Interviewer: The target is a discoidin domain-containing protein from Ralstonia, with this sequence: VTASSTYSDNAPARATDGVSSNAWVASGYAPQWIEVDLGAAVPLKKVRMLVSQNPAGQTTHVVTGGMSPAPTGVLQTVSRNTVDGQWLEVSLDTAVSVRYIRITTTGSPSWVSWHELEFYRPAVLPALT

The starting minibinder is: GPPSPFPRHSFIRAELESEEEKEELFRQVGLSEEEFARAVYEEIGRFVRVEGNSLIISFDSEEQYRRFLRMLREYAAR

In silico complex, binder last:
């Protein structure tokens, strides 16, 4: 996991370690990004993002994916009022094969941070056939 | 220091989101929910996580996911 910046020991890997009480923290306000390599091309259906933020307020996040680092293919943009501890979900109508996923925050009242990022494949039942 | 015990922190997940999905999967594989959870643990060493109505399985690799699917296909073929 890589990021645009890191404040102190709040390393990017904290956003993906399964521990919701810690976080990756960037070195400042938007724009900032975090990027995850899934290790292989995976059909991605959903991303869940556990907001780390103080103060609460309007945020804008652009989720991109692709087969190479710094992917530019926009999957979805989320813009809304958010608070610390809130889960945001990006659900795609059709799964997209990606290896790299980047979440770029373009607006926030807070230094940019994520407690947890979760990535989901398509439904299991169709894969059985 | 040494890297995390999960170097890539794989967060690839599969989810059964609804009662309808769970019921149909369990019918196809011939397992109860408890038997399904045990089978997953025995095959890949992962616990099935419950969140609301969802069952969630996390995978460390594409290989682990393929083993999971193979297991399901084998049960379904019985």
């Amino acid at each position: 996991v890589t990021a645009s910046s890191t404040y102190s020991d709040n390393a990017p890997a904290r956003a993906t370690d399964g521990v919701s009480s810690n976080a990756w923290v960037a070195s400042g306000y938007a724009p900032q990004w975090i990027e995850v390599d899934l290790g292989a091309a995976v059909p991605l259906k959903k991303v869940r993002m556990l907001v780390s933020q103080n103060p609460a307020g309007q945020t804008t996040h652009v989720v991109t994916g692709g087969m190479s680092p710094a992917p530019t293919g926009v999957l979805q943009t989320v813009s809304r009022n958010t608070v610390d501890g809130q889960w945001l979900e990006v659900s795609l109508d059709t799964a997209v094969s990606v290896r790299y996923i980047r979440i770029t925050t373009t607006g926030s009242p807070s230094w940019v941070s994520w407690h947890e990022l979760e990535f989901y494949r398509p439904a299991v039942l169709p894969a059985l056939t | 220091g040494p890297p995390s015990p999960f170097p890539r922190h794989s967060f690839i997940r599969a989810e059964l989101e609804s009662e309808e999905e769970k019921e149909e999967l369990f019918r196809q594989v011939g397992l109860s929910e408890e038997e399904f959870a045990r089978a997953v643990y025995e095959e890949i060493g992962r616990f099935v996580r419950v969140e609301g109505n969802s069952l969630i399985i996390s995978f460390d690799s594409e290989e682990q996911y393929r083993r999971f699917l193979r297991m399901l296909r084998e049960y379904a073929a019985r």

Designer: All structures and outcomes here are computed predictions, not assay results.

Interviewer: The first candidate gives the binder Glu15Ala, Leu16Tyr and Gln28Arg. What happens?

Designer: Originally, Glu15 pairs with target Lys46 and rests on Tyr120, Leu16 meets target Val124, and Gln28 grazes target Leu125 and Leu128. The substitutions are expected to help greatly, making this the parent sequence. The pose shifts, and Ala15 gives up the salt bridge. Tyr16 hydrogen-bonds to the target backbone at Val124, and Arg28 does so at Pro126 while lying against Leu125 and Leu128. These longer side chains probably secure the target's nonpolar tail.

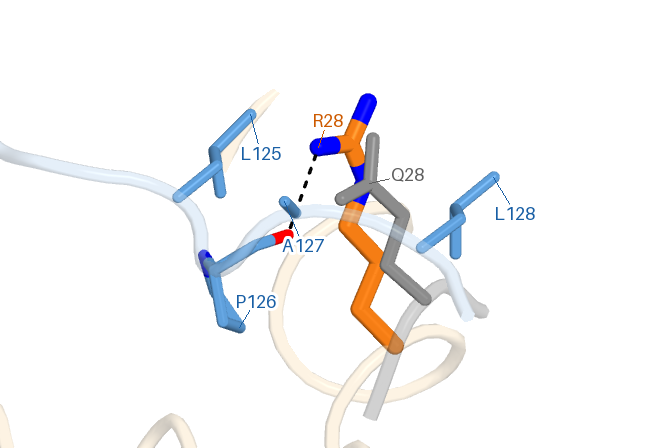
Gln28Arg beside target Leu125 to Leu128, with the old side chain gray, the new one orange and target residues blue. Dashes in these pictures mark polar contacts in a single prediction; the text counts only contacts that most of the models share.

Interviewer: What about Leu25Asp, Tyr65Trp and Ala76Gly?

Designer: The old residues touch target Leu125, Arg121 and Pro126, respectively. This candidate is far inferior by the score. In a shifted pose, Asp25 bonds to the backbone of target Leu125 and Trp65 stays on Arg121, but Gly76 leaves Pro126 and binder Tyr16 releases Val124. The new bond may not repay the lost nonpolar contact.

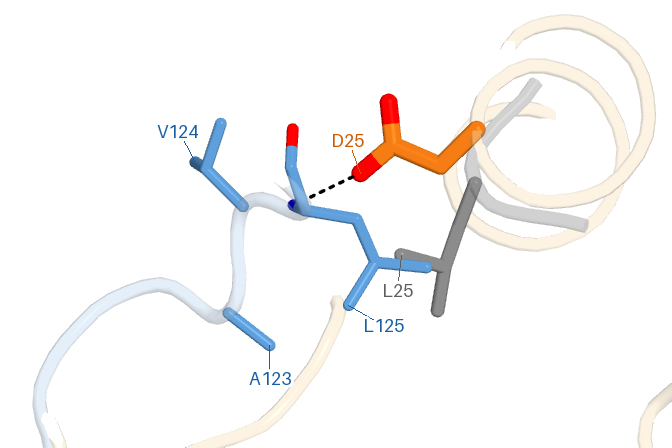
Leu25Asp near target Ala123 to Leu125, with the old binder overlaid on the new pose.

Interviewer: And His9Thr, Tyr65Glu and Leu72Phe?

Designer: His9 has no stable partner, while Tyr65 lies against target Arg121 and Leu72 against target Pro126. The set is predicted to be very harmful. The binder cannot be placed reliably, so contacts offer no explanation.

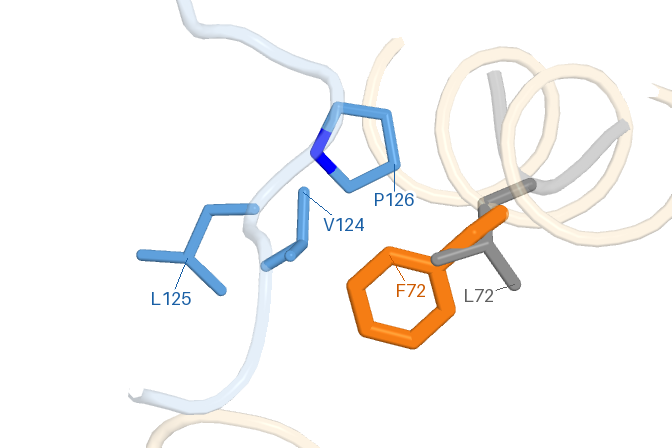
Leu72Phe near target Val124 to Pro126.

Interviewer: How do Ile12Met, Glu51Pro and Arg73Met fare?

Designer: Ile12 touches target Leu38, Val42 and Arg121, Glu51 pairs with target Arg48, and Arg73 skims target Pro126. Together they are expected to hurt. Met12 also reaches target Phe119 and Tyr120, but salt bridges from binder positions 49 and 51 vanish. Proline removes a charge and may distort that strand.

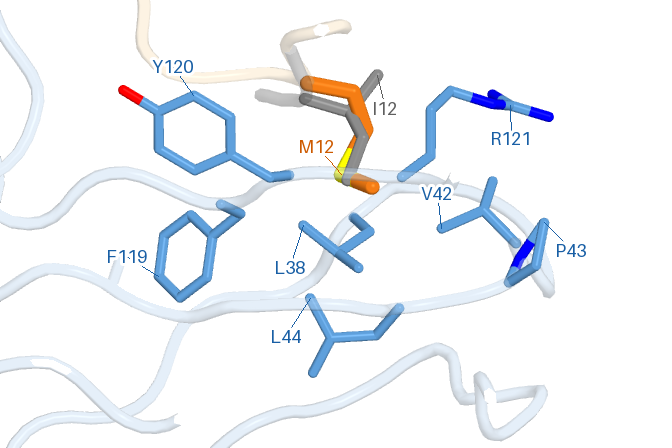
Ile12Met among target Leu38, Val42 and Phe119 to Arg121.

Interviewer: What of Tyr16Leu with Glu51Lys?

Designer: Tyr16 holds target Ala123 and Val124, and Glu51 pairs with target Arg48. These changes are predicted to destabilize the complex severely. No dependable pose emerges, but leucine lacks tyrosine's hydroxyl, and lysine could repel Arg48.

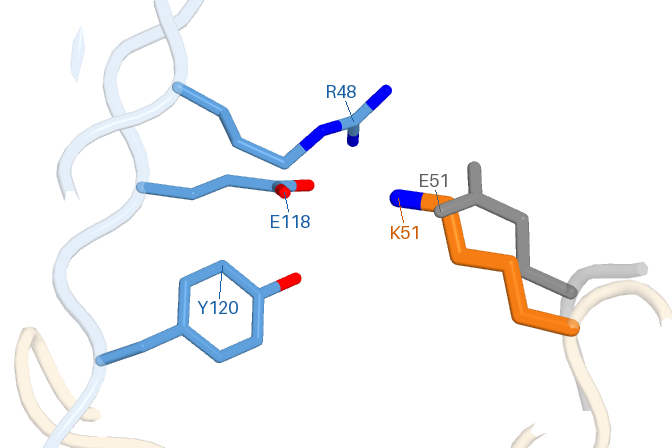
Glu51Lys near target Arg48, Glu118 and Tyr120.

Interviewer: And Arg13His with Ala14Val?

Designer: Arg13 rests on target Glu118 and Tyr120 and makes backbone hydrogen bonds with Phe119 and Arg121. Ala14 only brushes the target. The pair is predicted to be helpful and joins the parent sequence. His13 keeps those contacts and adds a bond to the backbone of target Phe119, while Val14 settles against Arg121. Valine suits strands and may firm up this pairing, though either substitution could be responsible.

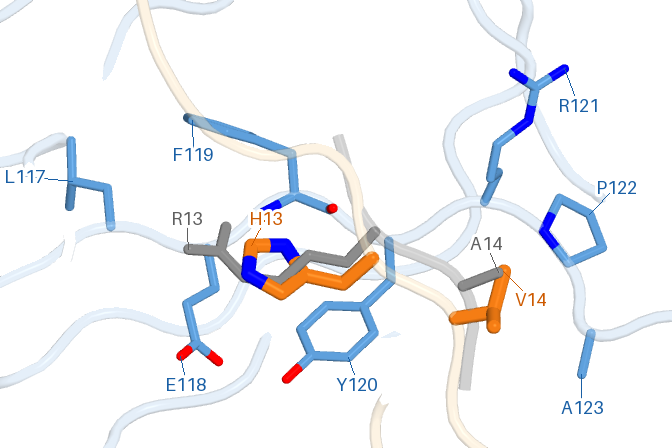
Arg13His and Ala14Val along target Glu118 to Ala123.

Interviewer: What do Phe6Tyr, Arg27Tyr and Ser54Arg do?

Designer: None of the old residues engages the target consistently. The candidate is superior by the score and becomes the parent sequence. Tyr6 stays unengaged, Tyr27 meets target Leu128, and Arg54 pairs with target Glu89, despite the positive Lys46 and Arg48 nearby. Either new contact could explain the gain.

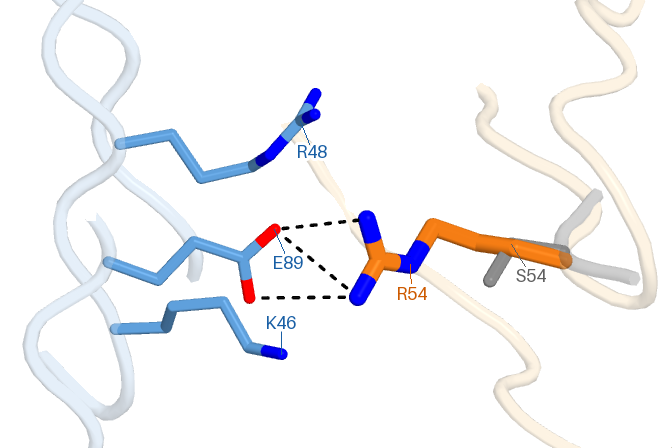
Ser54Arg near target Lys46, Arg48 and Glu89.

Interviewer: How about Glu24Ser, Tyr27Phe and Glu62Asp?

Designer: Glu24 touches target Leu125, Tyr27 touches target Leu128, and Glu62 pairs with target Arg121. The combination is predicted to be harmful. Ser24 keeps its contact, but Phe27 and Asp62 lose theirs. Aspartate may be too short for the salt bridge.

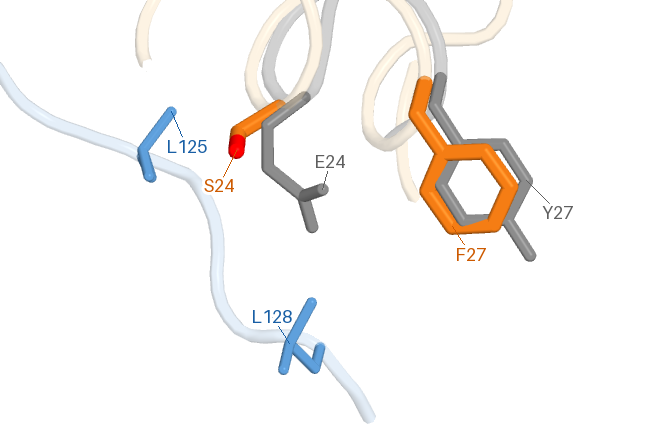
Glu24Ser and Tyr27Phe beside target Leu125 and Leu128.

Interviewer: And Glu24Lys with Ile56Val?

Designer: Glu24 sits against target Leu125, and Ile56 against target Tyr120. This is expected to hurt badly. Val56 retains its partner, but Lys24 disengages, the pose moves, and binder Tyr16, Tyr27 and Arg28 lose tail interactions. The charge reversal may unsettle the binder's first helix.

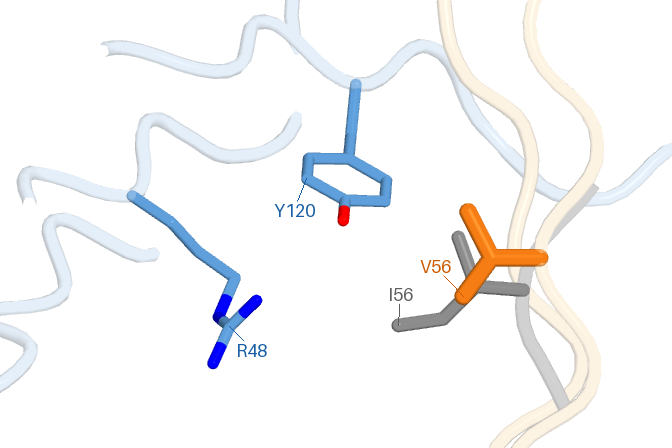
Ile56Val near target Arg48 and Tyr120.

Interviewer: What follows from His9Met and Arg28Met?

Designer: His9 lacks a regular partner, whereas Arg28 spans target Leu125, Pro126 and Leu128. By the score, the result is far inferior. Met9 hardly reaches the target, and Met28 keeps only Pro126. Methionine cannot donate arginine's hydrogen bond, which probably loosens the tail.

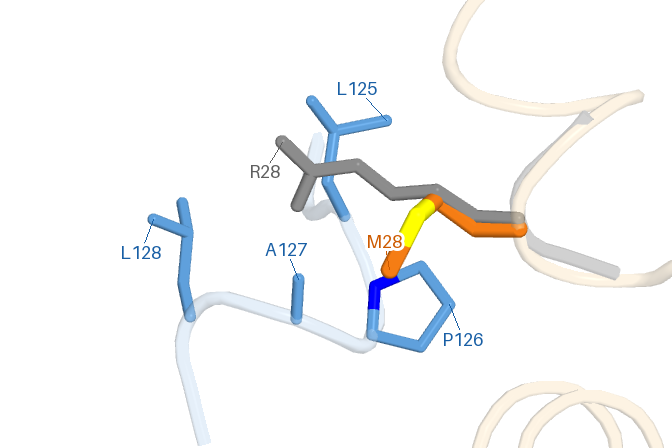
Arg28Met beside target Leu125 to Leu128.

Interviewer: And Ser4Asp with Val14Asp?

Designer: Ser4 makes no lasting contact, and Val14 nestles against target Arg121 and Ala123. The pair is predicted to destabilize the complex greatly. Asp4 remains free, and Asp14 only grazes the target, forming no salt bridge with Arg121. Position 14 seems to prefer a nonpolar side chain.

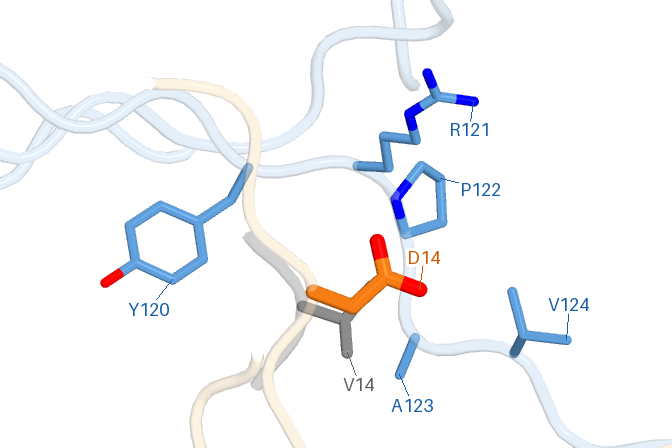
Val14Asp along target Tyr120 to Val124.

Interviewer: What about Glu17Val with Ile56Val?

Designer: Glu17 pairs with target Lys46, and Ile56 leans on target Tyr120. These are predicted to be very harmful. The binder shifts, Val17 meets target Val124, and Val56 loses its partner, while several other tail contacts disappear. The missing salt bridge may have helped align the binder.

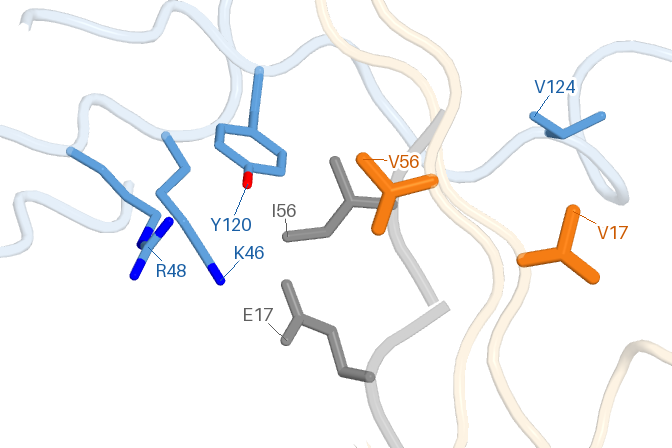
Ile56Val and Glu17Val near target Lys46, Tyr120 and Val124.

Interviewer: How do Glu21Lys, Arg28Gln and Leu72Asp compare?

Designer: Glu21 skims target Leu125, while Arg28 and Leu72 both touch target Pro126. The candidate is much inferior by the score. Its placement is uncertain, though a charged aspartate would plausibly suit the proline ring poorly.

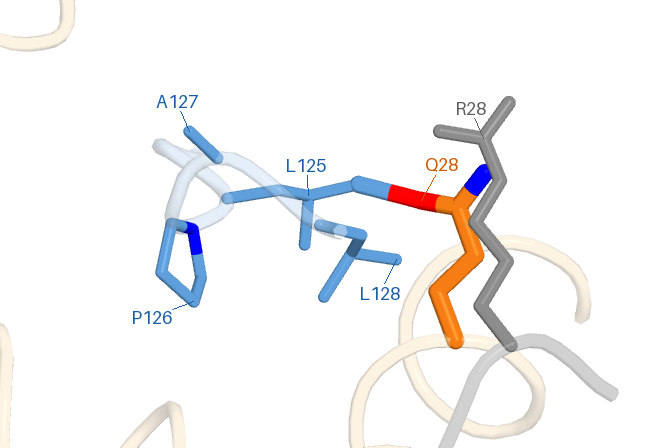
Arg28Gln near target Leu125 to Leu128.

Interviewer: And Glu21Arg, Arg28Pro and Tyr65Asn?

Designer: Glu21 brushes the target's tail, Arg28 grips it, and Tyr65 rests on target Arg121. The set is expected to hurt greatly. There is no trustworthy pose, but proline may disrupt the binder's first helix.

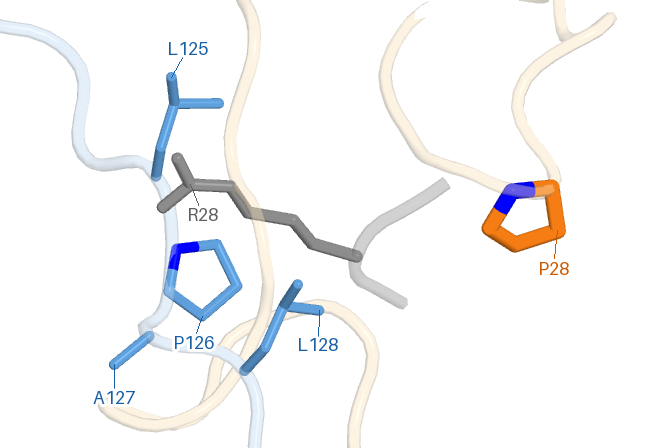
Arg28Pro near target Leu125 to Leu128, with the variant overlaid on the earlier design's pose.

Interviewer: What happens with Glu17Tyr and Glu62Asp?

Designer: The glutamates form salt bridges with target Lys46 and Arg121, respectively. Replacing both is predicted to be highly harmful. The binder's position is unresolved, but removing one acid and shortening the other could cost both bridges.

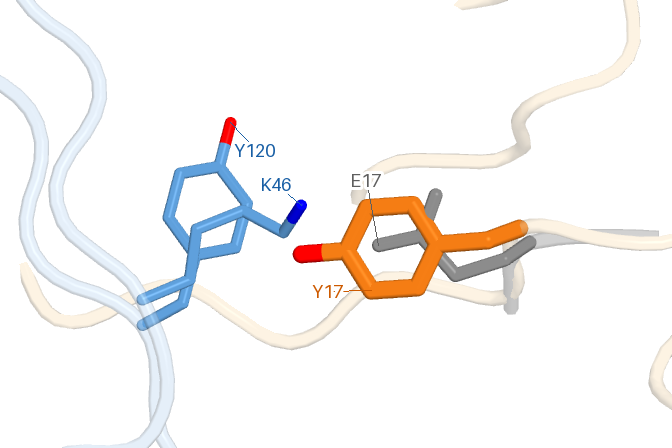
Glu17Tyr near target Lys46 and Tyr120.

Interviewer: And Tyr27Lys, Arg28Glu and Arg54Lys?

Designer: Tyr27 touches target Leu128, Arg28 bonds to the backbone of target Pro126, and Arg54 pairs with target Glu89. The changes are predicted to destabilize the complex strongly. Lys54 preserves its bridge, and Glu28 touches target Pro126 and bonds to the backbone of Ala127. However, neither Lys27 nor Glu28 covers target Leu128, a likely cost.

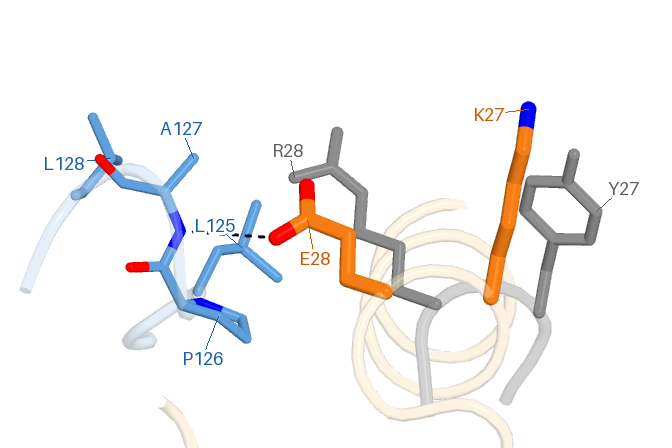
Arg28Glu and Tyr27Lys beside target Leu125 to Leu128.

Interviewer: What about Leu69His with Ala76Val?

Designer: Leu69 contacts target Val124, and Ala76 contacts target Pro126. The pair is expected to hurt. Both contacts persist and Val76 adds target Leu128, but binder Tyr27 loses that leucine. Valine may compete for it, or polar histidine may suit Val124 less well.

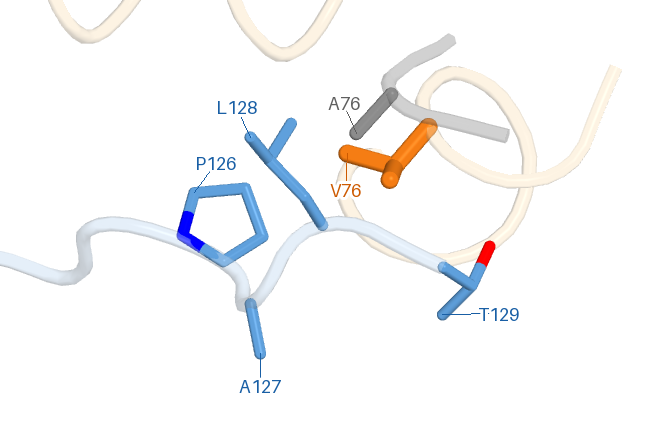
Ala76Val beside target Pro126 to Thr129.

Interviewer: Which candidate is best overall?

Designer: The seventh, which is far superior to the start by the score and has a confidently predicted interface. It carries Phe6Tyr, Arg13His, Ala14Val, Glu15Ala, Leu16Tyr, Arg27Tyr, Gln28Arg and Ser54Arg: GPPSPYPRHSFIHVAYESEEEKEELFYRVGLSEEEFARAVYEEIGRFVRVEGNRLIISFDSEEQYRRFLRMLREYAAR

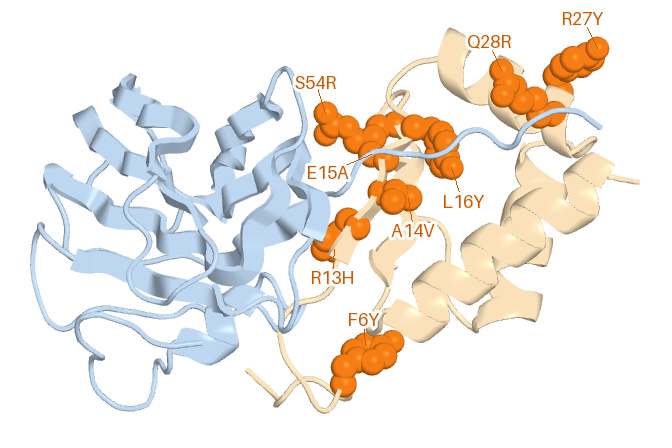
The final complex, with the target pale blue, the binder pale orange and side chains that differ from the start as orange spheres.

Interviewer: What does this target want from a binder?

Designer: The substitutions all come in groups, so individual preferences are inferences. The predictions favor a binder strand pairing with the backbone of target Phe119 and Arg121, with histidine at 13, nonpolar valine at 14 and a hydrogen-bonding tyrosine at 16.

They also favor covering the target's tail, Val124 to Leu128, with binder Glu24, Leu25, Tyr27, Leu69, Leu72 and a small Ala76, while Arg28 supplies both reach and a hydrogen bond. Around this, binder glutamates 17, 51 and 62 match target Lys46, Arg48 and Arg121, and binder arginines 49 and 54 match target Glu118 and Glu89.

The predictions disfavor acids at nonpolar contacts, prolines within these strands and helices, replacing Arg28, and shortening, removing or reversing the paired acids.